# Fitting a helical minibinder to a lithostathine-like protein

A surface that mixes oily side chains with small polar residues and exposed backbone poses a double problem: a binder must cover the nonpolar parts without depriving the polar groups of hydrogen-bond partners. The target here, a lithostathine-like protein from Decapoda, has such a surface. The binder is a 66-residue minibinder with two helices.

Target sequence, possibly one domain of the protein: MKFLVLLTIVASTSCNRYGSGGSPTGPHNPLPPGCKQTSQNVDFILNGSEYHYSWCHDGNQIYSHSEANQYCARLGTGWQGVSIGSIAEDQFISSVIGSHALKYIWTSGTKTYSGWRWQSGEPFLFLNWSSTGADGNPQPDNREGNNEACHAVLNNFYNDGIKWHDIACHHNKPIICERASGSGYQG

Starting binder sequence: NKKERKKMKEILEILQMMALMLLQMFQKLRQDSGGDEGAEEIIEEIQEMIDQLQEIIQMLQQMLEQ

Every structure and outcome below is a computed view of the interface, and none comes from a laboratory measurement. Each trial mutates the parent sequence, meaning the best design so far, and is judged against it.

## Trial 1: Q27A

Binder Gln27 lies in helix 1. The starting design has no reliable placement on the target, so its contacts are unknown. With alanine, predicted binding is far stronger, and Q27A enters the parent sequence. Ala27 nestles against target Ser95, Gly98 and Ser99. A methyl group probably lets the binder approach this target helix more closely than glutamine allows.

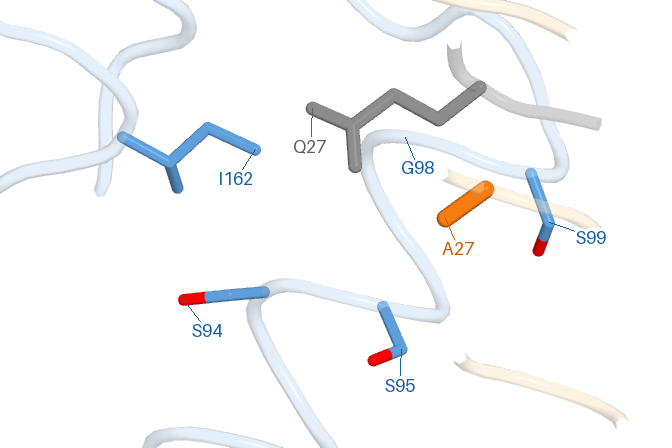
Q27A near target Ser95, Gly98 and Ser99, with the old side chain in gray, the new one in orange and target residues in blue. Dashes in these pictures mark polar contacts in a single prediction; the text counts only contacts that most of the models share.

## Trial 2: E48K

This mutation reverses the charge of binder Glu48, a helix 2 residue with no lasting target contact. It is predicted to be harmless but brings no gain, so the parent sequence stays. Lys48 finds no stable partner either, which may explain the indifference.

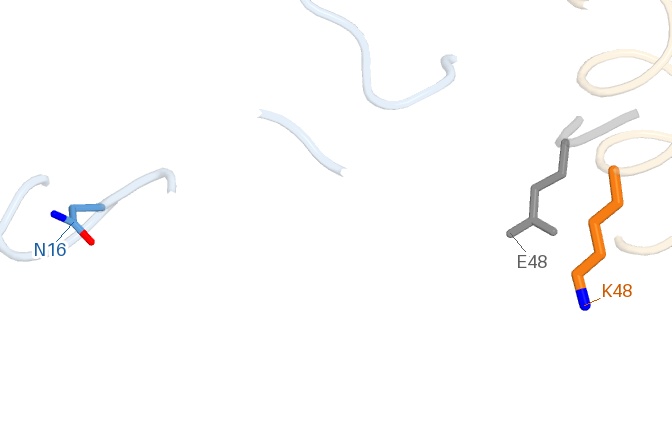
E48K, shown with target Asn16.

## Trial 3: Q16E and R30D

In helix 1, binder Gln16 rests on target Leu46 and hydrogen-bonds to the backbone of Asn47, while binder Arg30 bonds to the backbone of target Ser99. Making both acidic leaves predicted binding far weaker, and the pair is dropped. The variant has no dependable placement. Carboxylates cannot donate hydrogen bonds to backbone carbonyls, a plausible cause, though the two mutations cannot be judged separately.

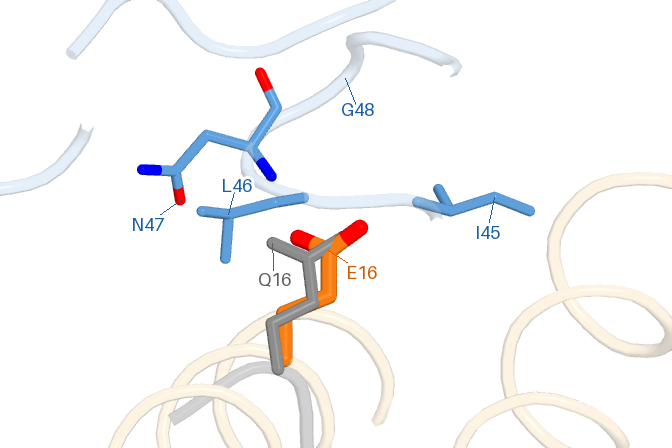
Q16E beside target Leu46 and Asn47.

## Trial 4: Q52M

Binder Gln52, in helix 2, has no consistent contact with the target. Methionine leaves predicted binding about the same and is not kept. It also stays out of the interface, so its added hydrophobicity probably has nothing to cover.

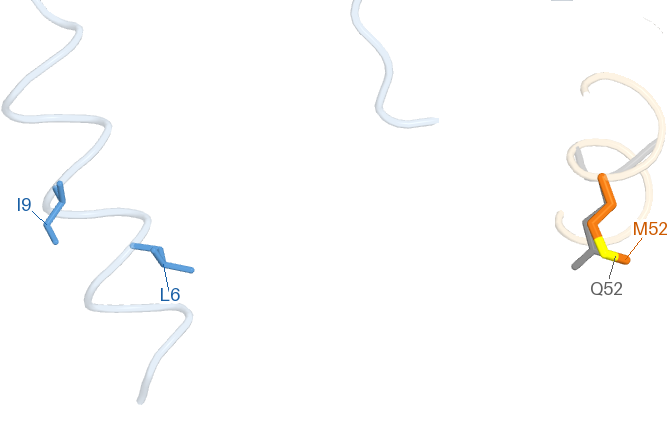
Q52M, shown with target Leu6 and Ile9.

## Trial 5: L23A and L60F

Binder Leu23 in helix 1 sits against target Phe44, Phe92 and Ser95, and binder Leu60 in helix 2 touches target Met1. Together the mutations are predicted to be very harmful, and neither is retained. No clear binding arrangement remains. Alanine may leave a hollow over the aromatic rings, phenylalanine may crowd its surroundings, or both may happen.

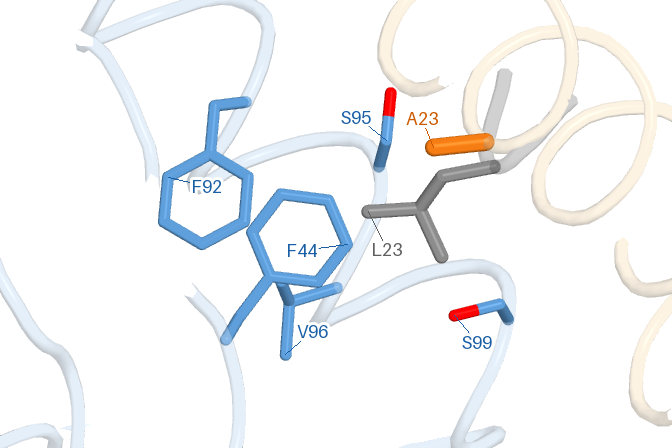
L23A overlaid on the parent complex, with target Phe44, Phe92 and Ser95.

## Trial 6: Q24M

From helix 1, binder Gln24 only grazes target Gln91 and Ser95. The mutation is predicted to be neutral, and glutamine stays. Met24 brushes Ser95, the binder shifts, and its Gln61 loses a hydrogen bond to target Ser181. Position 24 seems too peripheral for methionine to bury much surface.

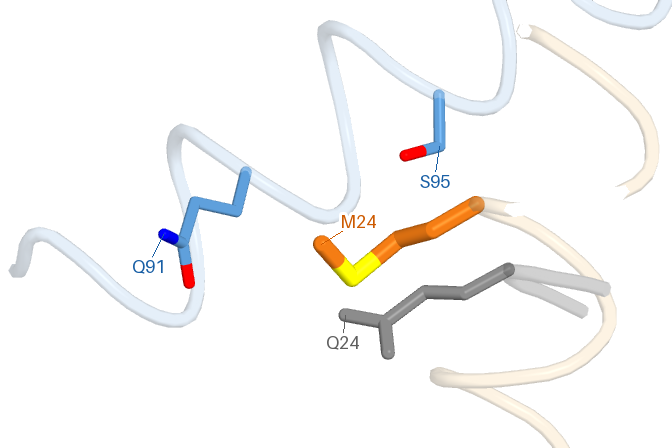
Q24M next to target Gln91 and Ser95.

## Trial 7: Q58R

Binder Gln58, in helix 2, leans on target Ile45. Predicted binding is stronger with arginine, so Q58R joins Q27A in the parent sequence. The binder moves, yet Arg58 meets the same Ile45. Its longer aliphatic stem may suit that side chain, but the contacts alone do not explain the gain.

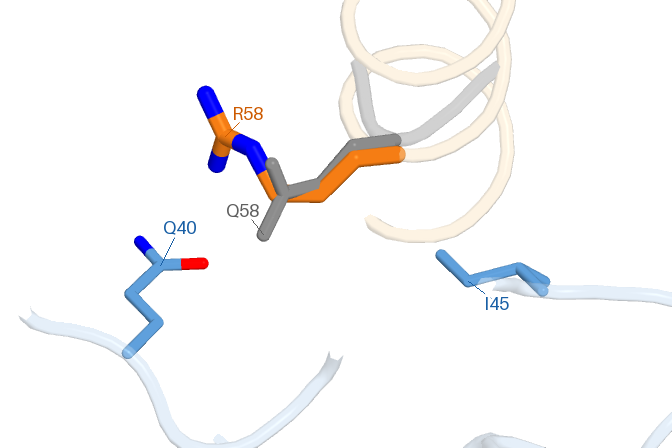
Q58R with target Gln40 and Ile45, the earlier binder overlaid on the variant complex.

## Trial 8: G35D

Binder Gly35 lies in the loop between the helices and makes no persistent target contact. Aspartate leaves predicted binding essentially unchanged and is not adopted. Asp35 has no steady partner either. Elsewhere, binder Arg58 gains packing and a hydrogen bond with target Gln40, a reminder that an added contact need not improve a design.

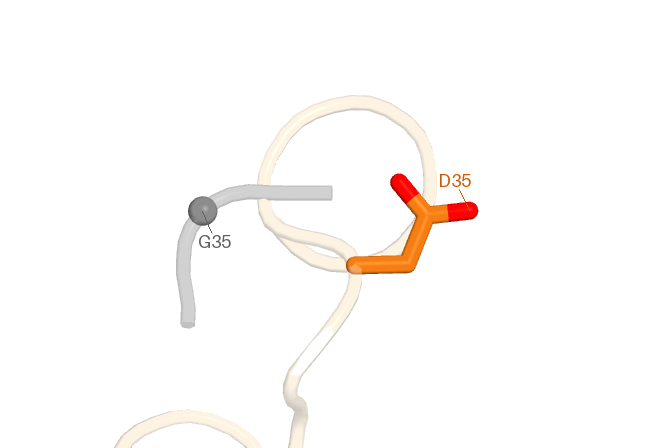
G35D in overlaid binders, with no target residue close enough to draw.

## Trial 9: Q54N

Binder Gln54 in helix 2 lies against target Phe44 and hydrogen-bonds to the backbone of Ile45. Shortening it to asparagine is predicted to be very harmful, so glutamine remains. The variant cannot be placed with confidence. Asparagine has the same amide on a chain one methylene shorter, which suggests that reaching the target strand is essential.

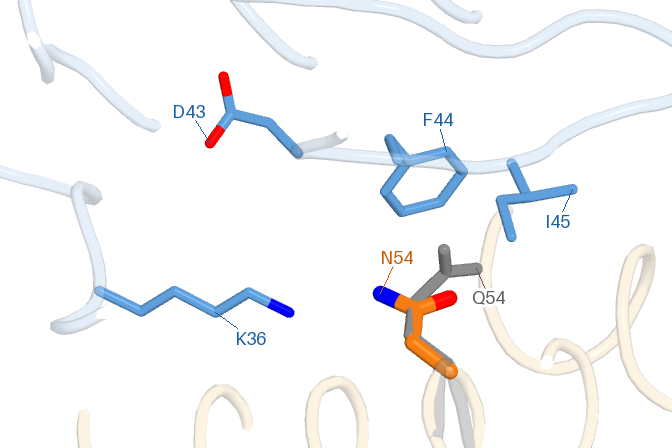
Q54N overlaid on the parent complex, near target Phe44 and Ile45.

## Trial 10: A19W

Binder Ala19, in helix 1, makes glancing contact with target Phe44. With tryptophan, predicted binding is far weaker, and the mutation is discarded. No reliable complex emerges. The large indole probably cannot fit here: light contact does not necessarily mean spare room.

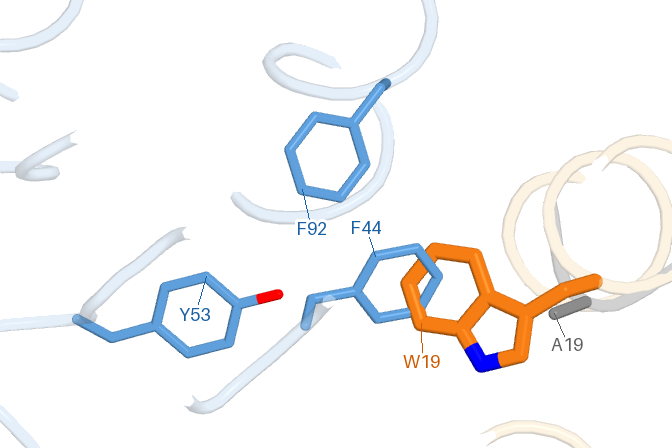
A19W overlaid on the parent complex, with target Phe44, Tyr53 and Phe92.

## Trial 11: Q54D and R58Y

Both helix 2 positions face the same target strand. Binder Gln54 engages target Phe44 and the Ile45 backbone, and binder Arg58 rests on Ile45. Predicted binding becomes far weaker, and the parent sequence stands. The variant's position is uncertain. Aspartate is short like asparagine and also lacks a side-chain donor, which could account for the loss, but tyrosine's share is unknown.

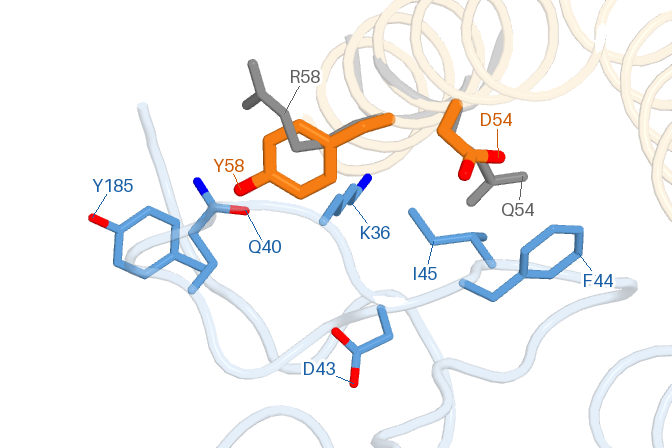
Q54D and R58Y overlaid on the parent complex, with target Gln40, Phe44 and Ile45.

## Trial 12: E13D and F26S

In helix 1, binder Glu13 has no regular target partner, while binder Phe26 presses on target Ser99. The pair is predicted to be very helpful, and both mutations enter the parent sequence. Asp13 remains unengaged, but Ser26 hydrogen-bonds to Ser99. The binder resettles, bringing its Leu23 onto target Val96 and its Ile50 onto target Phe44. Trading a bulky ring for a hydroxyl may permit a closer fit, although neither mutation is tested alone.

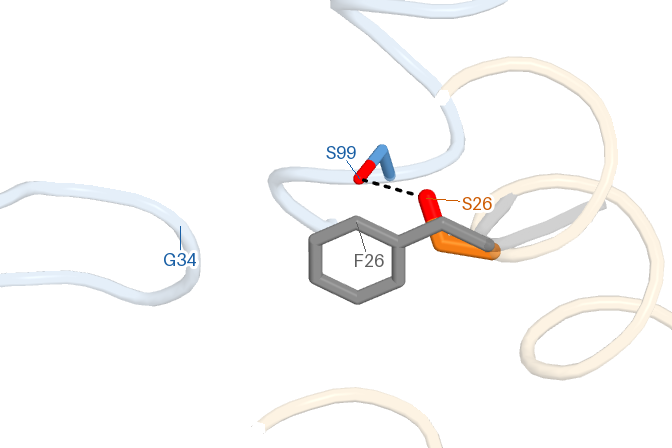
F26S near target Gly34 and Ser99.

## Trial 13: Q16A

Binder Gln16 still contacts target Leu46 and bonds to the Asn47 backbone. Alanine makes predicted binding weaker and is not kept. Ala16 only skims Leu46, and the backbone bond is gone. As the binder shifts, its Gln61 also loses the bond to target Ser181. Glutamine's length and amide both appear useful here.

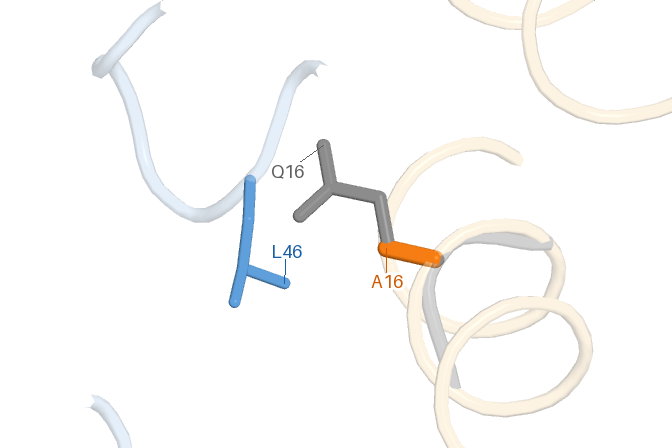
Q16A beside target Leu46, the parent binder overlaid on the variant complex.

## Trial 14: M59E

Binder Met59, in helix 2, has no sustained contact with the target. Glutamate is predicted to be harmless, without earning a place in the parent sequence. The binder moves, but Glu59 remains free of the target, so its charge can probably stay in water.

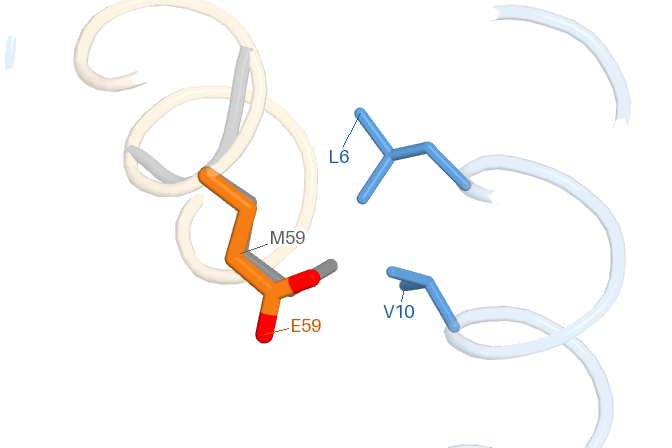
M59E with target Leu6 and Val10, the parent binder overlaid on the variant complex.

## Trial 15: L20F

Binder Leu20 in helix 1 covers target Leu46 and Phe92. Predicted binding is much the same with phenylalanine, and leucine stays. Phe20 keeps those partners and adds target Gln91, while binder Arg58 comes to touch target Gln40. This position apparently accepts either large hydrophobic side chain.

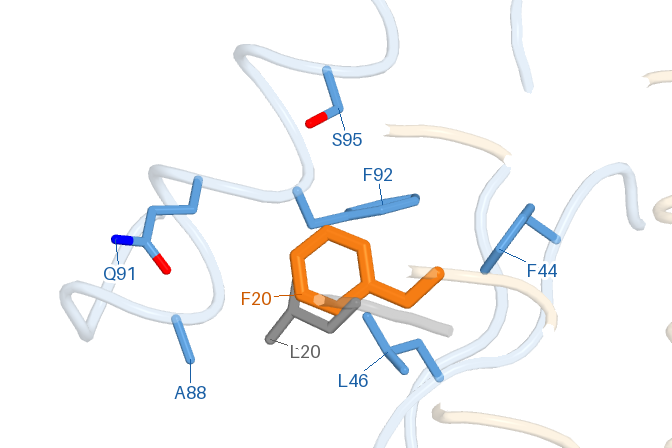
L20F among target Leu46, Gln91 and Phe92.

## Trial 16: R30M and D51Y

Binder Arg30 in helix 1 bonds to the backbone of target Ser99 and touches Ala101. In helix 2, binder Asp51 lies against target Lys36. The combination is predicted to be neutral and is not carried forward.

Met30 contacts target Gly98 and Ala101, and Tyr51 contacts target Lys36 and Thr38. In the shifted complex, binder Glu44 and Glu48 form salt bridges with Lys36, and binder Gln61 exchanges its bond to target Ser181 for contact with Ile45. These gains may simply offset the lost hydrogen bonds.

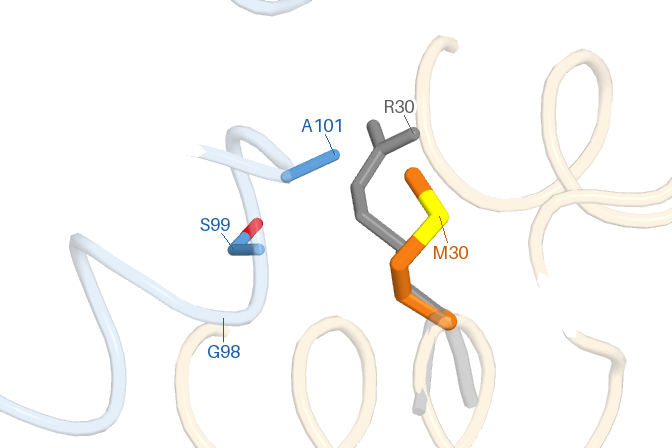
R30M with target Gly98, Ser99 and Ala101, the parent binder overlaid on the variant complex.

## What this target wants from a binder

The best design comes from trial 12 and carries E13D, F26S, Q27A and Q58R. Its predicted binding is far stronger than that of the starting design, and its interface is modelled with confidence.

Final binder sequence: NKKERKKMKEILDILQMMALMLLQMSAKLRQDSGGDEGAEEIIEEIQEMIDQLQEIIRMLQQMLEQ

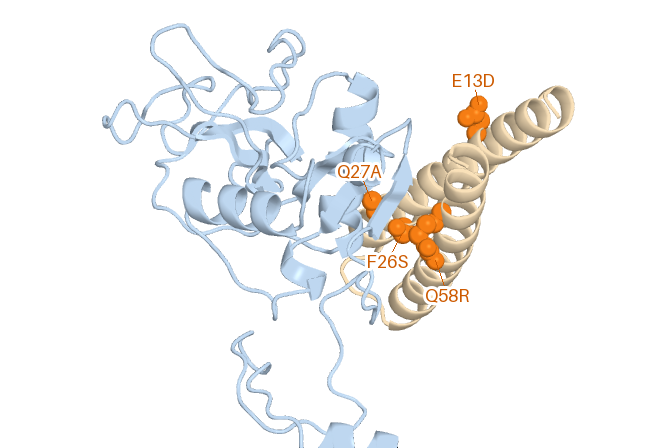
The final complex, with the target in pale blue, the binder in pale orange and side chains that differ from the start as orange spheres.

The predictions favor a hydrophobic center over target Phe44, Ile45, Leu46, Phe92 and Val96, supplied by binder Ala19, Leu20, Leu23, Ile50 and Ile57. Phenylalanine also serves at position 20. Against the target helix bearing Ser95, Gly98 and Ser99, they favor small side chains: alanine at binder position 27 and, on the evidence of a paired mutation, serine at 26.

Around this center, long polar side chains reach the target backbone: binder Gln16 to Asn47, Gln54 to Ile45, and Arg30 and Gln47 to Ser99. Arg30 appears replaceable, at least by methionine alongside D51Y. At binder position 58, arginine is preferred to glutamine.

The predictions argue against great bulk at binder position 19 and against shortening Gln16 or Gln54. They also disfavor the pairs Q16E with R30D, L23A with L60F, and Q54D with R58Y. The mutations tried at binder positions 24, 35, 48, 52 and 59, at the rim or outside the interface, make little predicted difference.